# Substitutions in a minibinder against a leucine rich repeat variant

The target is a leucine rich repeat variant from Actinomycetes.

Target sequence: MIETVQEFIRLVNSADSADRKRAAWEEAQSSVWLTLIENHPEMRFWVAHNRTVPDDVLRKLASDLDWRVRDRIATKNACPSQILELLSHDENEAVASTVAGHPNTPTSALQGLERHPSGNVREKASRQLSKRGEPSVMSDNPASGGEHVQ

Starting binder: LANIDARNMTFKELVEFVMKQFFNKEYLKDFKKQVAKDVKEHEKINKKDGKKITEEQMKQIAFAFFVKVLDKE

All structures and effects on binding described here are computer predictions, not measurements.

Step 1. F63Y adds a hydroxyl to binder Phe63, which sits on helix 3 against the target's Phe45, Trp67, Arg68 and Asp71. The predicted change in binding is a decrease, so the starting binder remains the parent sequence, the best design so far. The variant cannot be placed reliably on the target, perhaps because this partly aromatic site has no good place for a hydroxyl.

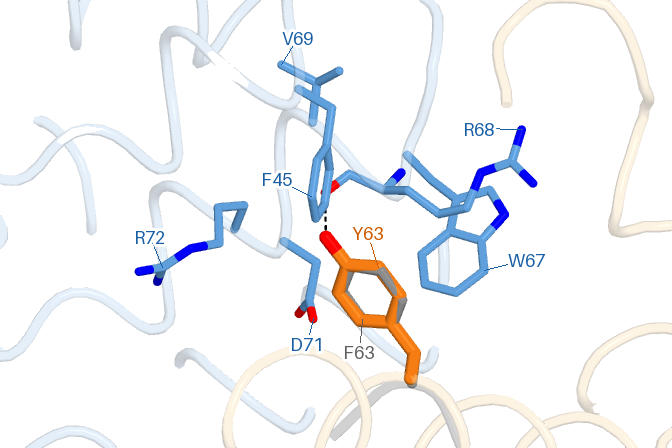
F63Y with the old side chain in gray, the new one in orange, and target residues including Phe45, Trp67, Arg68 and Asp71 in blue. Each close-up shows one of several predicted models, with close polar atoms joined by dashes; the description keeps to bonds found in a majority of the models.

Step 2. L1R/M9E puts charges in the binder's opening loop, where Leu1 grazes target Asn13 and Met9 has no lasting contact. Adding the pair is expected to leave binding about the same. Neither new residue settles on the target, and binder Ile4 and Ala6 lose their contacts with target Trp46 and Arg68, which suggests those contacts are dispensable.

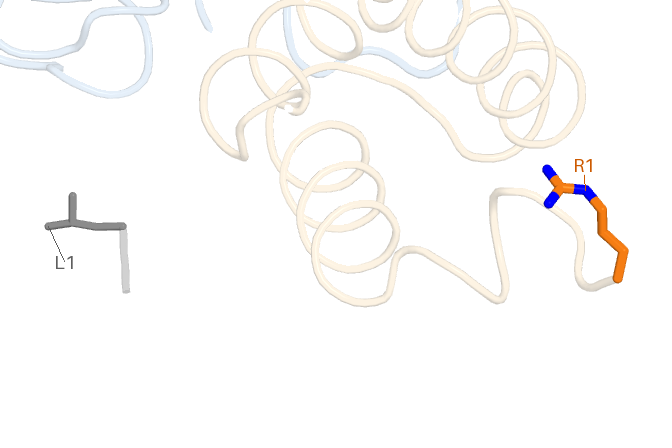
L1R, with the old binder overlaid on the new pose and no target residue near enough to draw.

Step 3. F63L replaces the binder ring that rests on target Phe45 and Trp67 with a smaller, branched side chain. If the binder takes it on, its engagement is predicted to be impaired. No dependable pose emerges, and the likely lesson is that hydrophobicity alone cannot stand in for a broad, flat ring.

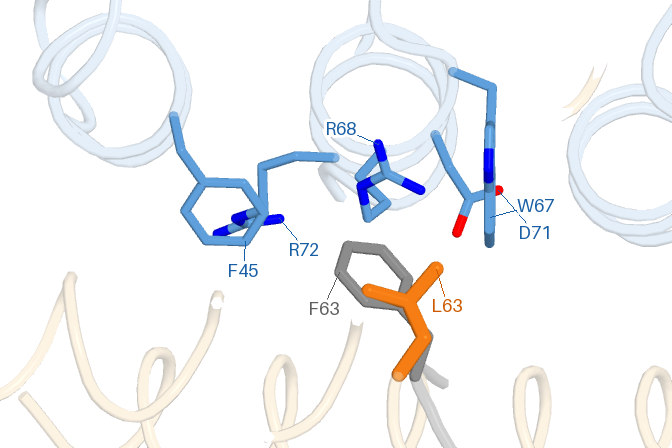
F63L beside target Phe45, Trp67, Arg68, Asp71 and Arg72.

Step 4. F11W enlarges binder Phe11, a helix 1 residue with no stable target contact. Computed binding stays about level. The tryptophan also stays off the target, and a new salt bridge between binder Lys48 and target Glu123 brings no evident benefit.

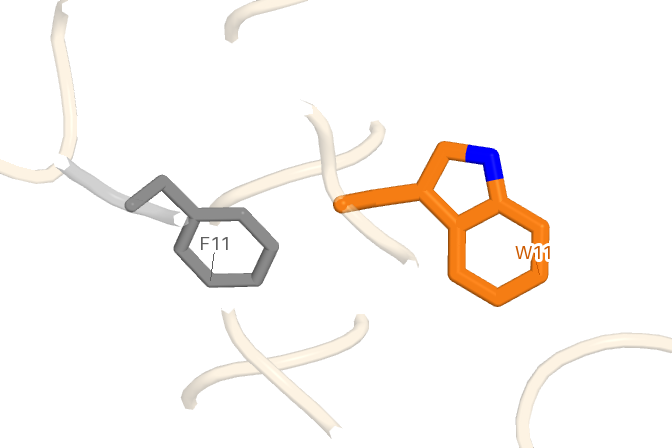
F11W, with the old binder overlaid on the new pose and no target residue in range.

Step 5. K59H changes binder Lys59, which brushes target Trp67 from helix 3. The prediction shows essentially no change in binding. Histidine only skims target Trp67 and Arg68, so neither side chain seems to contribute much.

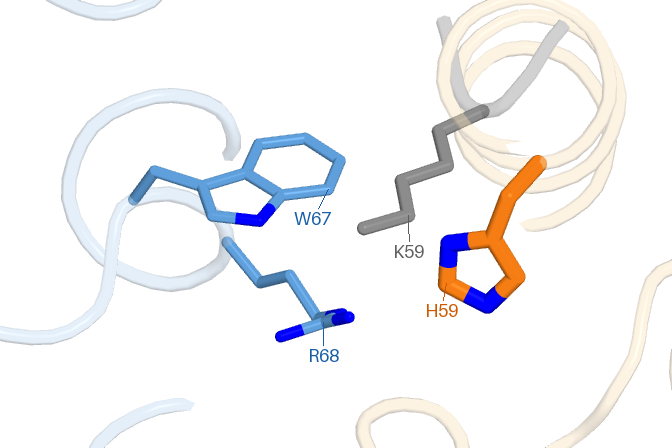
K59H near target Trp67 and Arg68.

Step 6. F63S/E73D removes the binder's ring from target Phe45 and Trp67 and shortens its terminal Glu73, which forms a salt bridge with target Arg20. Adding both is expected to make binding weaker. The resulting pose is uncertain. Loss of the ring is the likelier cause, given steps 1 and 3, though the pair does not isolate it.

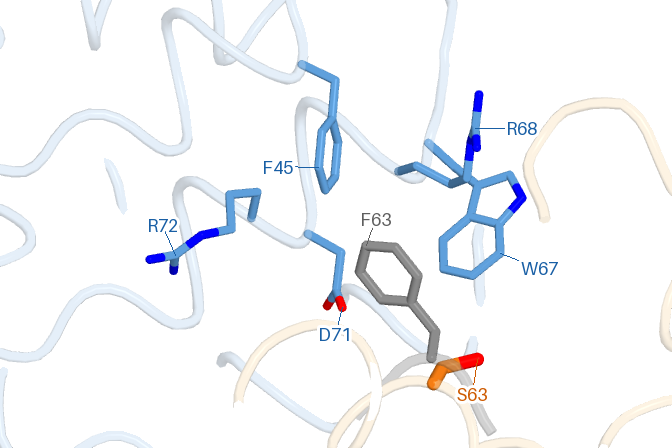
F63S among target Phe45, Trp67, Arg68, Asp71 and Arg72.

Step 7. L1Y puts an aromatic residue in place of binder Leu1, which lightly touches target Asn13. With this substitution, modelled engagement is largely preserved. The tyrosine makes only a glancing contact with target Arg20, as might be expected of a mobile chain end.

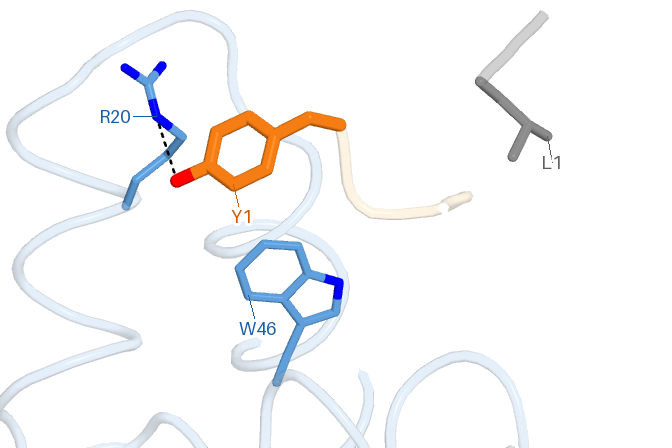
L1Y near target Arg20 and Trp46, with the old binder overlaid on the new pose.

Step 8. L1N/F63D makes two binder positions polar: Leu1, at the edge of target Asn13, and Phe63, against target Phe45, Trp67, Arg68 and Asp71. Predicted binding drops. The new contacts cannot be read with confidence. Since position 1 has tolerated other changes, suspicion falls on Asp63, which trades the ring for a negative charge near target Asp71.

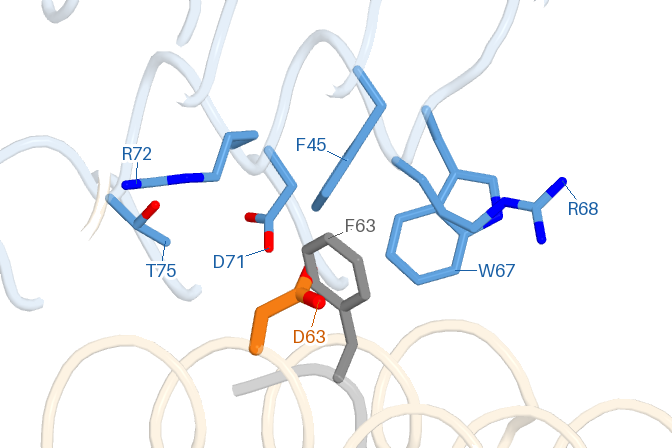
F63D overlaid on the earlier pose, with target residues including Phe45, Trp67 and Asp71.

Step 9. V67D introduces an acid on helix 3, where binder Val67 leans against target Arg72. The computed effect is a decrease in binding, and no trustworthy pose is found. An aspartate beside an arginine sounds attractive, but valine probably covers the arginine's hydrocarbon stem, where burying a charge would be costly.

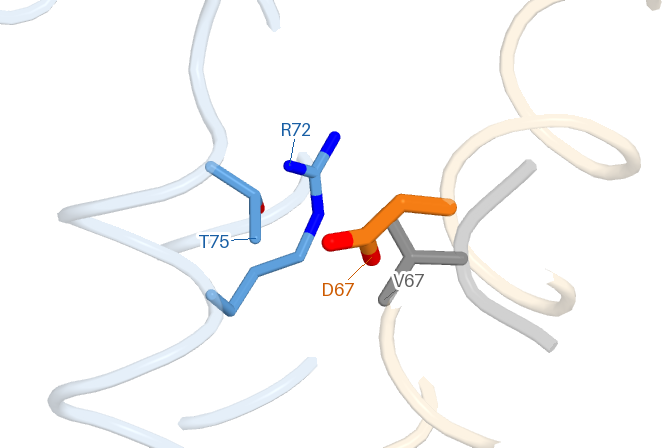
V67D overlaid on the earlier pose, beside target Arg72 and Thr75.

Step 10. L1H/E56L alters binder Leu1, which just reaches target Asn13, and Glu56, a helix 3 residue with no regular partner on the target. Adding them should make little difference to predicted binding. His1 now rests on target Asn13, and Leu56 on target Trp67 and Asn92. Binder Lys59 also comes close to target Arg68, and their repulsion may offset the extra packing.

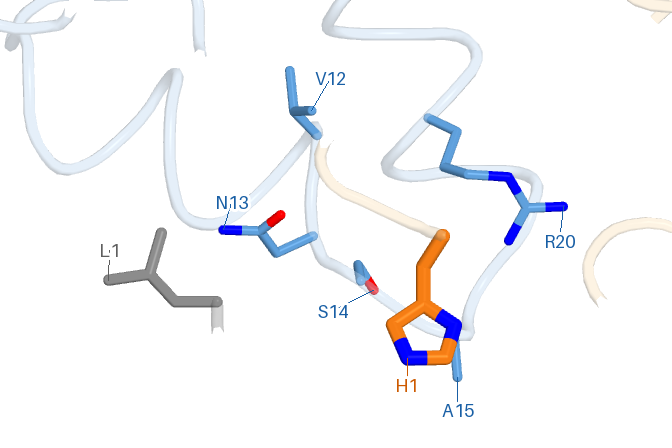
L1H near target Val12, Asn13 and Arg20, with the old binder overlaid on the new pose.

Step 11. E41D shortens binder Glu41, which forms a salt bridge from helix 2 to target Arg127. If the binder takes on the shorter acid, its engagement is expected to be about the same. The bridge disappears, suggesting it is worth little, as is common for ion pairs exposed to water.

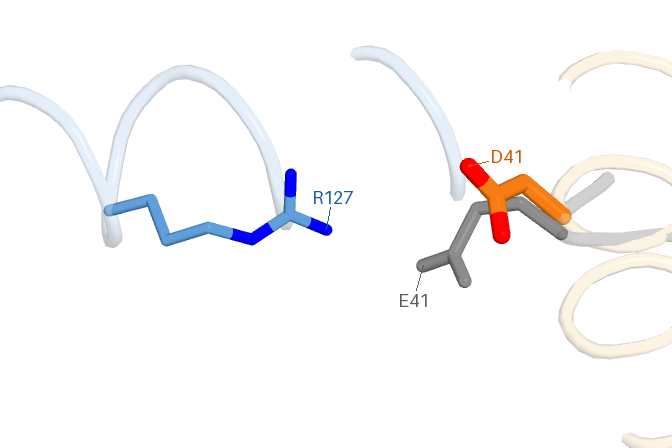
E41D with target Arg127.

Step 12. A64K lengthens binder Ala64, a helix 3 residue that makes no consistent target contact. Predicted binding rises, and this variant becomes the parent sequence. Lys64 lies against target Ala94 and hydrogen bonds to its backbone and to target Thr98. The added reach apparently outweighs any repulsion from nearby target Lys124.

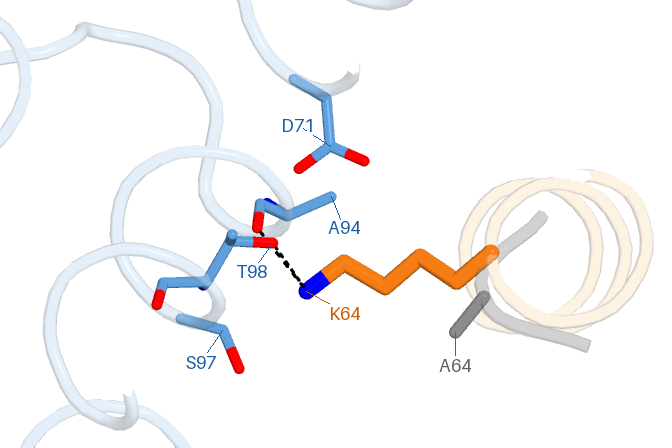
A64K with target Asp71, Ala94, Ser97 and Thr98.

Step 13. R7M/E73N neutralizes two binder loop residues. In the new parent sequence, Arg7 packs and pairs its charge with target Asp66 and has a backbone hydrogen bond to target Arg68, while Glu73 pairs with target Arg20. The computed change in binding is negligible. Met7 lies against target Arg68, Asn73 grazes target Lys21, and binder Glu41 bridges to target Arg127. The lost salt bridges seem either minor or compensated.

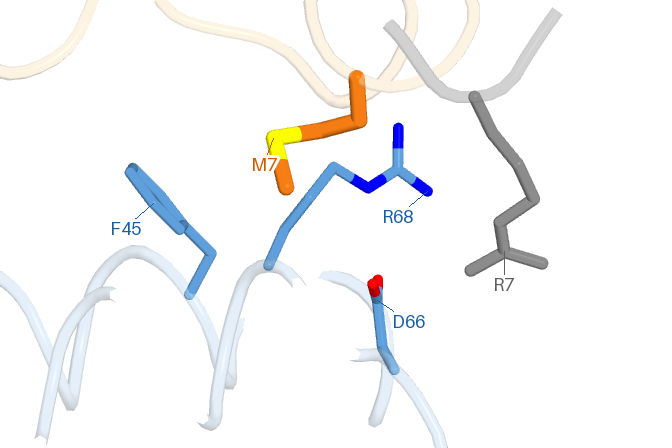
R7M near target Phe45, Asp66 and Arg68, with the old binder overlaid on the new pose.

Step 14. K64I swaps the binder lysine that hydrogen bonds to target Ala94 and Thr98 for a branched hydrophobic residue. This is predicted to make binding weaker, so Lys64 stays. The variant has no reliable placement. Isoleucine is shorter and lacks a polar tip, which suggests that lysine supplies more than bulk.

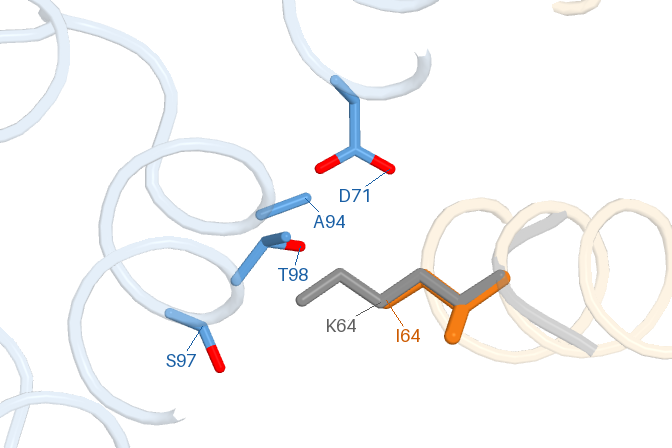
K64I with target Asp71, Ala94, Ser97 and Thr98.

Step 15. F63D, now on its own, replaces the binder ring lying against target Phe45, Trp67 and Arg68. Engagement is predicted to be severely impaired. No clear pose is available to inspect, but a small, charged side chain is plausibly a poor match for two aromatic neighbors.

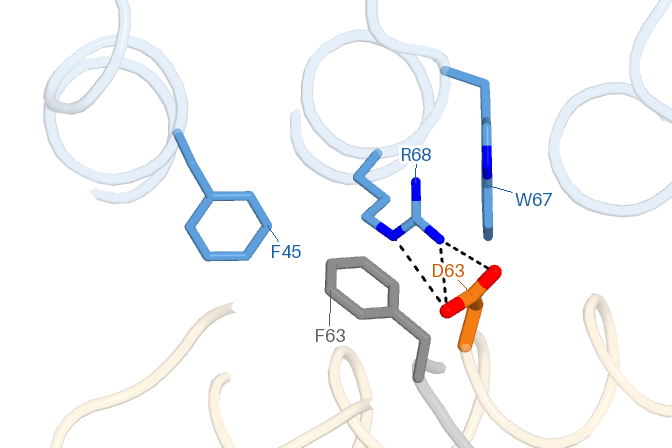
F63D beside target Phe45, Trp67 and Arg68.

Step 16. H42N changes binder His42, which sits against target Asn120 from helix 2. Modelled binding drops, and the binder's position becomes uncertain. Asparagine can still form hydrogen bonds, so the size and shape of the histidine ring may be what counts.

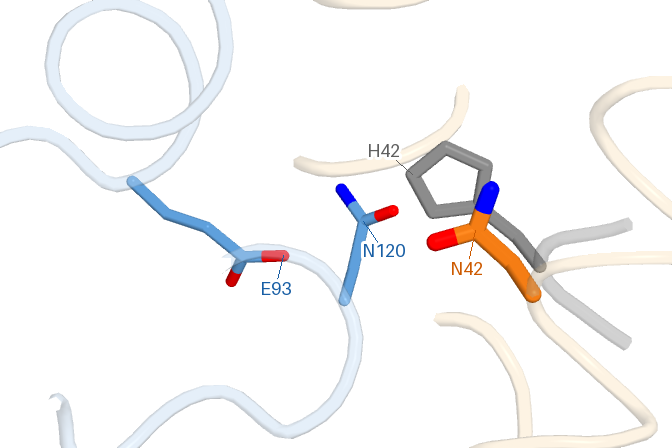
H42N with target Glu93 and Asn120.

Step 17. F63S/V67R changes binder residues one helical turn apart: Phe63, against target Phe45, Trp67 and Arg68, and Val67, against target Phe45 and Arg72. The prediction is a large decrease in binding, with no credible pose. The pair probably strips away hydrophobic packing while placing a positive charge near target Arg72, but the two effects cannot be separated.

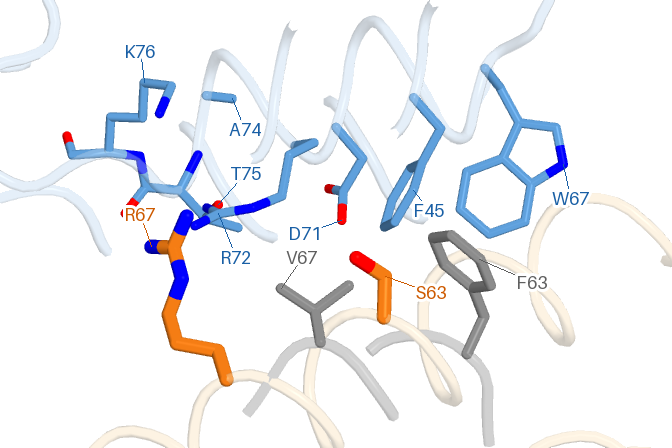
F63S/V67R overlaid on the earlier pose, with target residues including Phe45, Trp67, Asp71 and Arg72.

Step 18. F22D places an acid at binder Phe22, a loop residue with no sustained target contact. Predicted binding rises sharply, and F22D joins A64K in the parent sequence. Asp22 does not engage the target either. Elsewhere, binder Ile4 leaves target Trp46 and binder Glu41 nears the like-charged target Glu123, so the contacts do not explain the gain. An effect on the binder's own fold is one possibility.

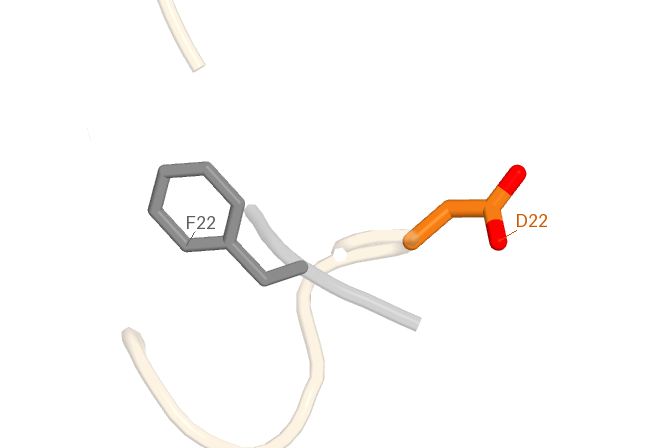
F22D, with no target residue close enough to draw.

Step 19. R7D/F63W reverses the charge of binder Arg7, now only brushing target Asp66 and Arg68, and enlarges binder Phe63, against target Phe45, Trp67 and Arg68. Adding both is expected to make binding tighter, and they enter the parent sequence. Asp7 forms a salt bridge with target Arg68, binder Ala6 loses its packing there, and Trp63 keeps phenylalanine's partners. The charge pairing, the broader ring or both could be responsible.

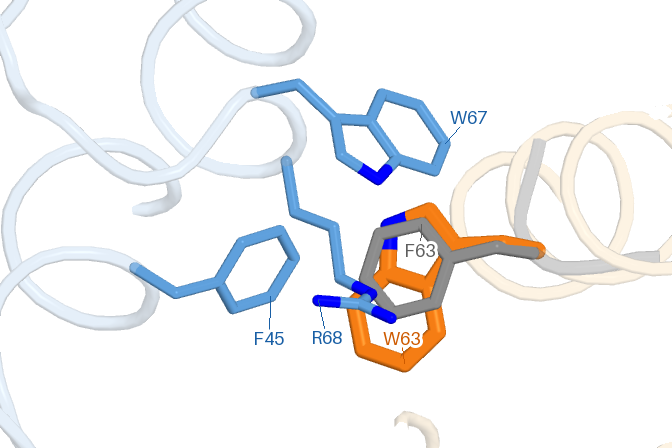
F63W beside target Phe45, Trp67 and Arg68.

The best design overall carries R7D/F22D/F63W/A64K. It ranks far above the start in predicted binding, and its interface is modelled with confidence.

Final binder: LANIDADNMTFKELVEFVMKQDFNKEYLKDFKKQVAKDVKEHEKINKKDGKKITEEQMKQIAWKFFVKVLDKE

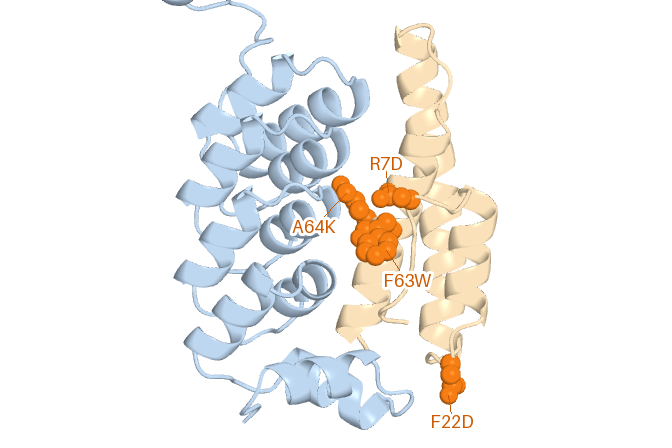
The final complex, with the target in pale blue, the binder in pale orange and the side chains of R7D/F22D/F63W/A64K as orange spheres.

The predictions favor a binder anchored by helix 3. Position 63 needs a large aromatic side chain against target Phe45, Trp67 and Arg68: phenylalanine or tryptophan, the latter seen only alongside Asp7 and its salt bridge to target Arg68. Position 64 does best with lysine reaching target Ala94 and Thr98, and position 67 with the small, hydrophobic valine against target Phe45 and Arg72. Binder Gln57, Gln60, Leu70 and Asp71 extend this face in the model but are untested.

On helix 2, the predictions favor keeping His42 against target Asn120. Away from the interface, they strongly prefer aspartate to phenylalanine at binder position 22. Binder positions 1, 9, 11, 41, 56 and 59 look tolerant. The choices to avoid are tyrosine, leucine or small polar residues at 63, isoleucine at 64, asparagine at 42, and aspartate, and possibly any charge, at 67.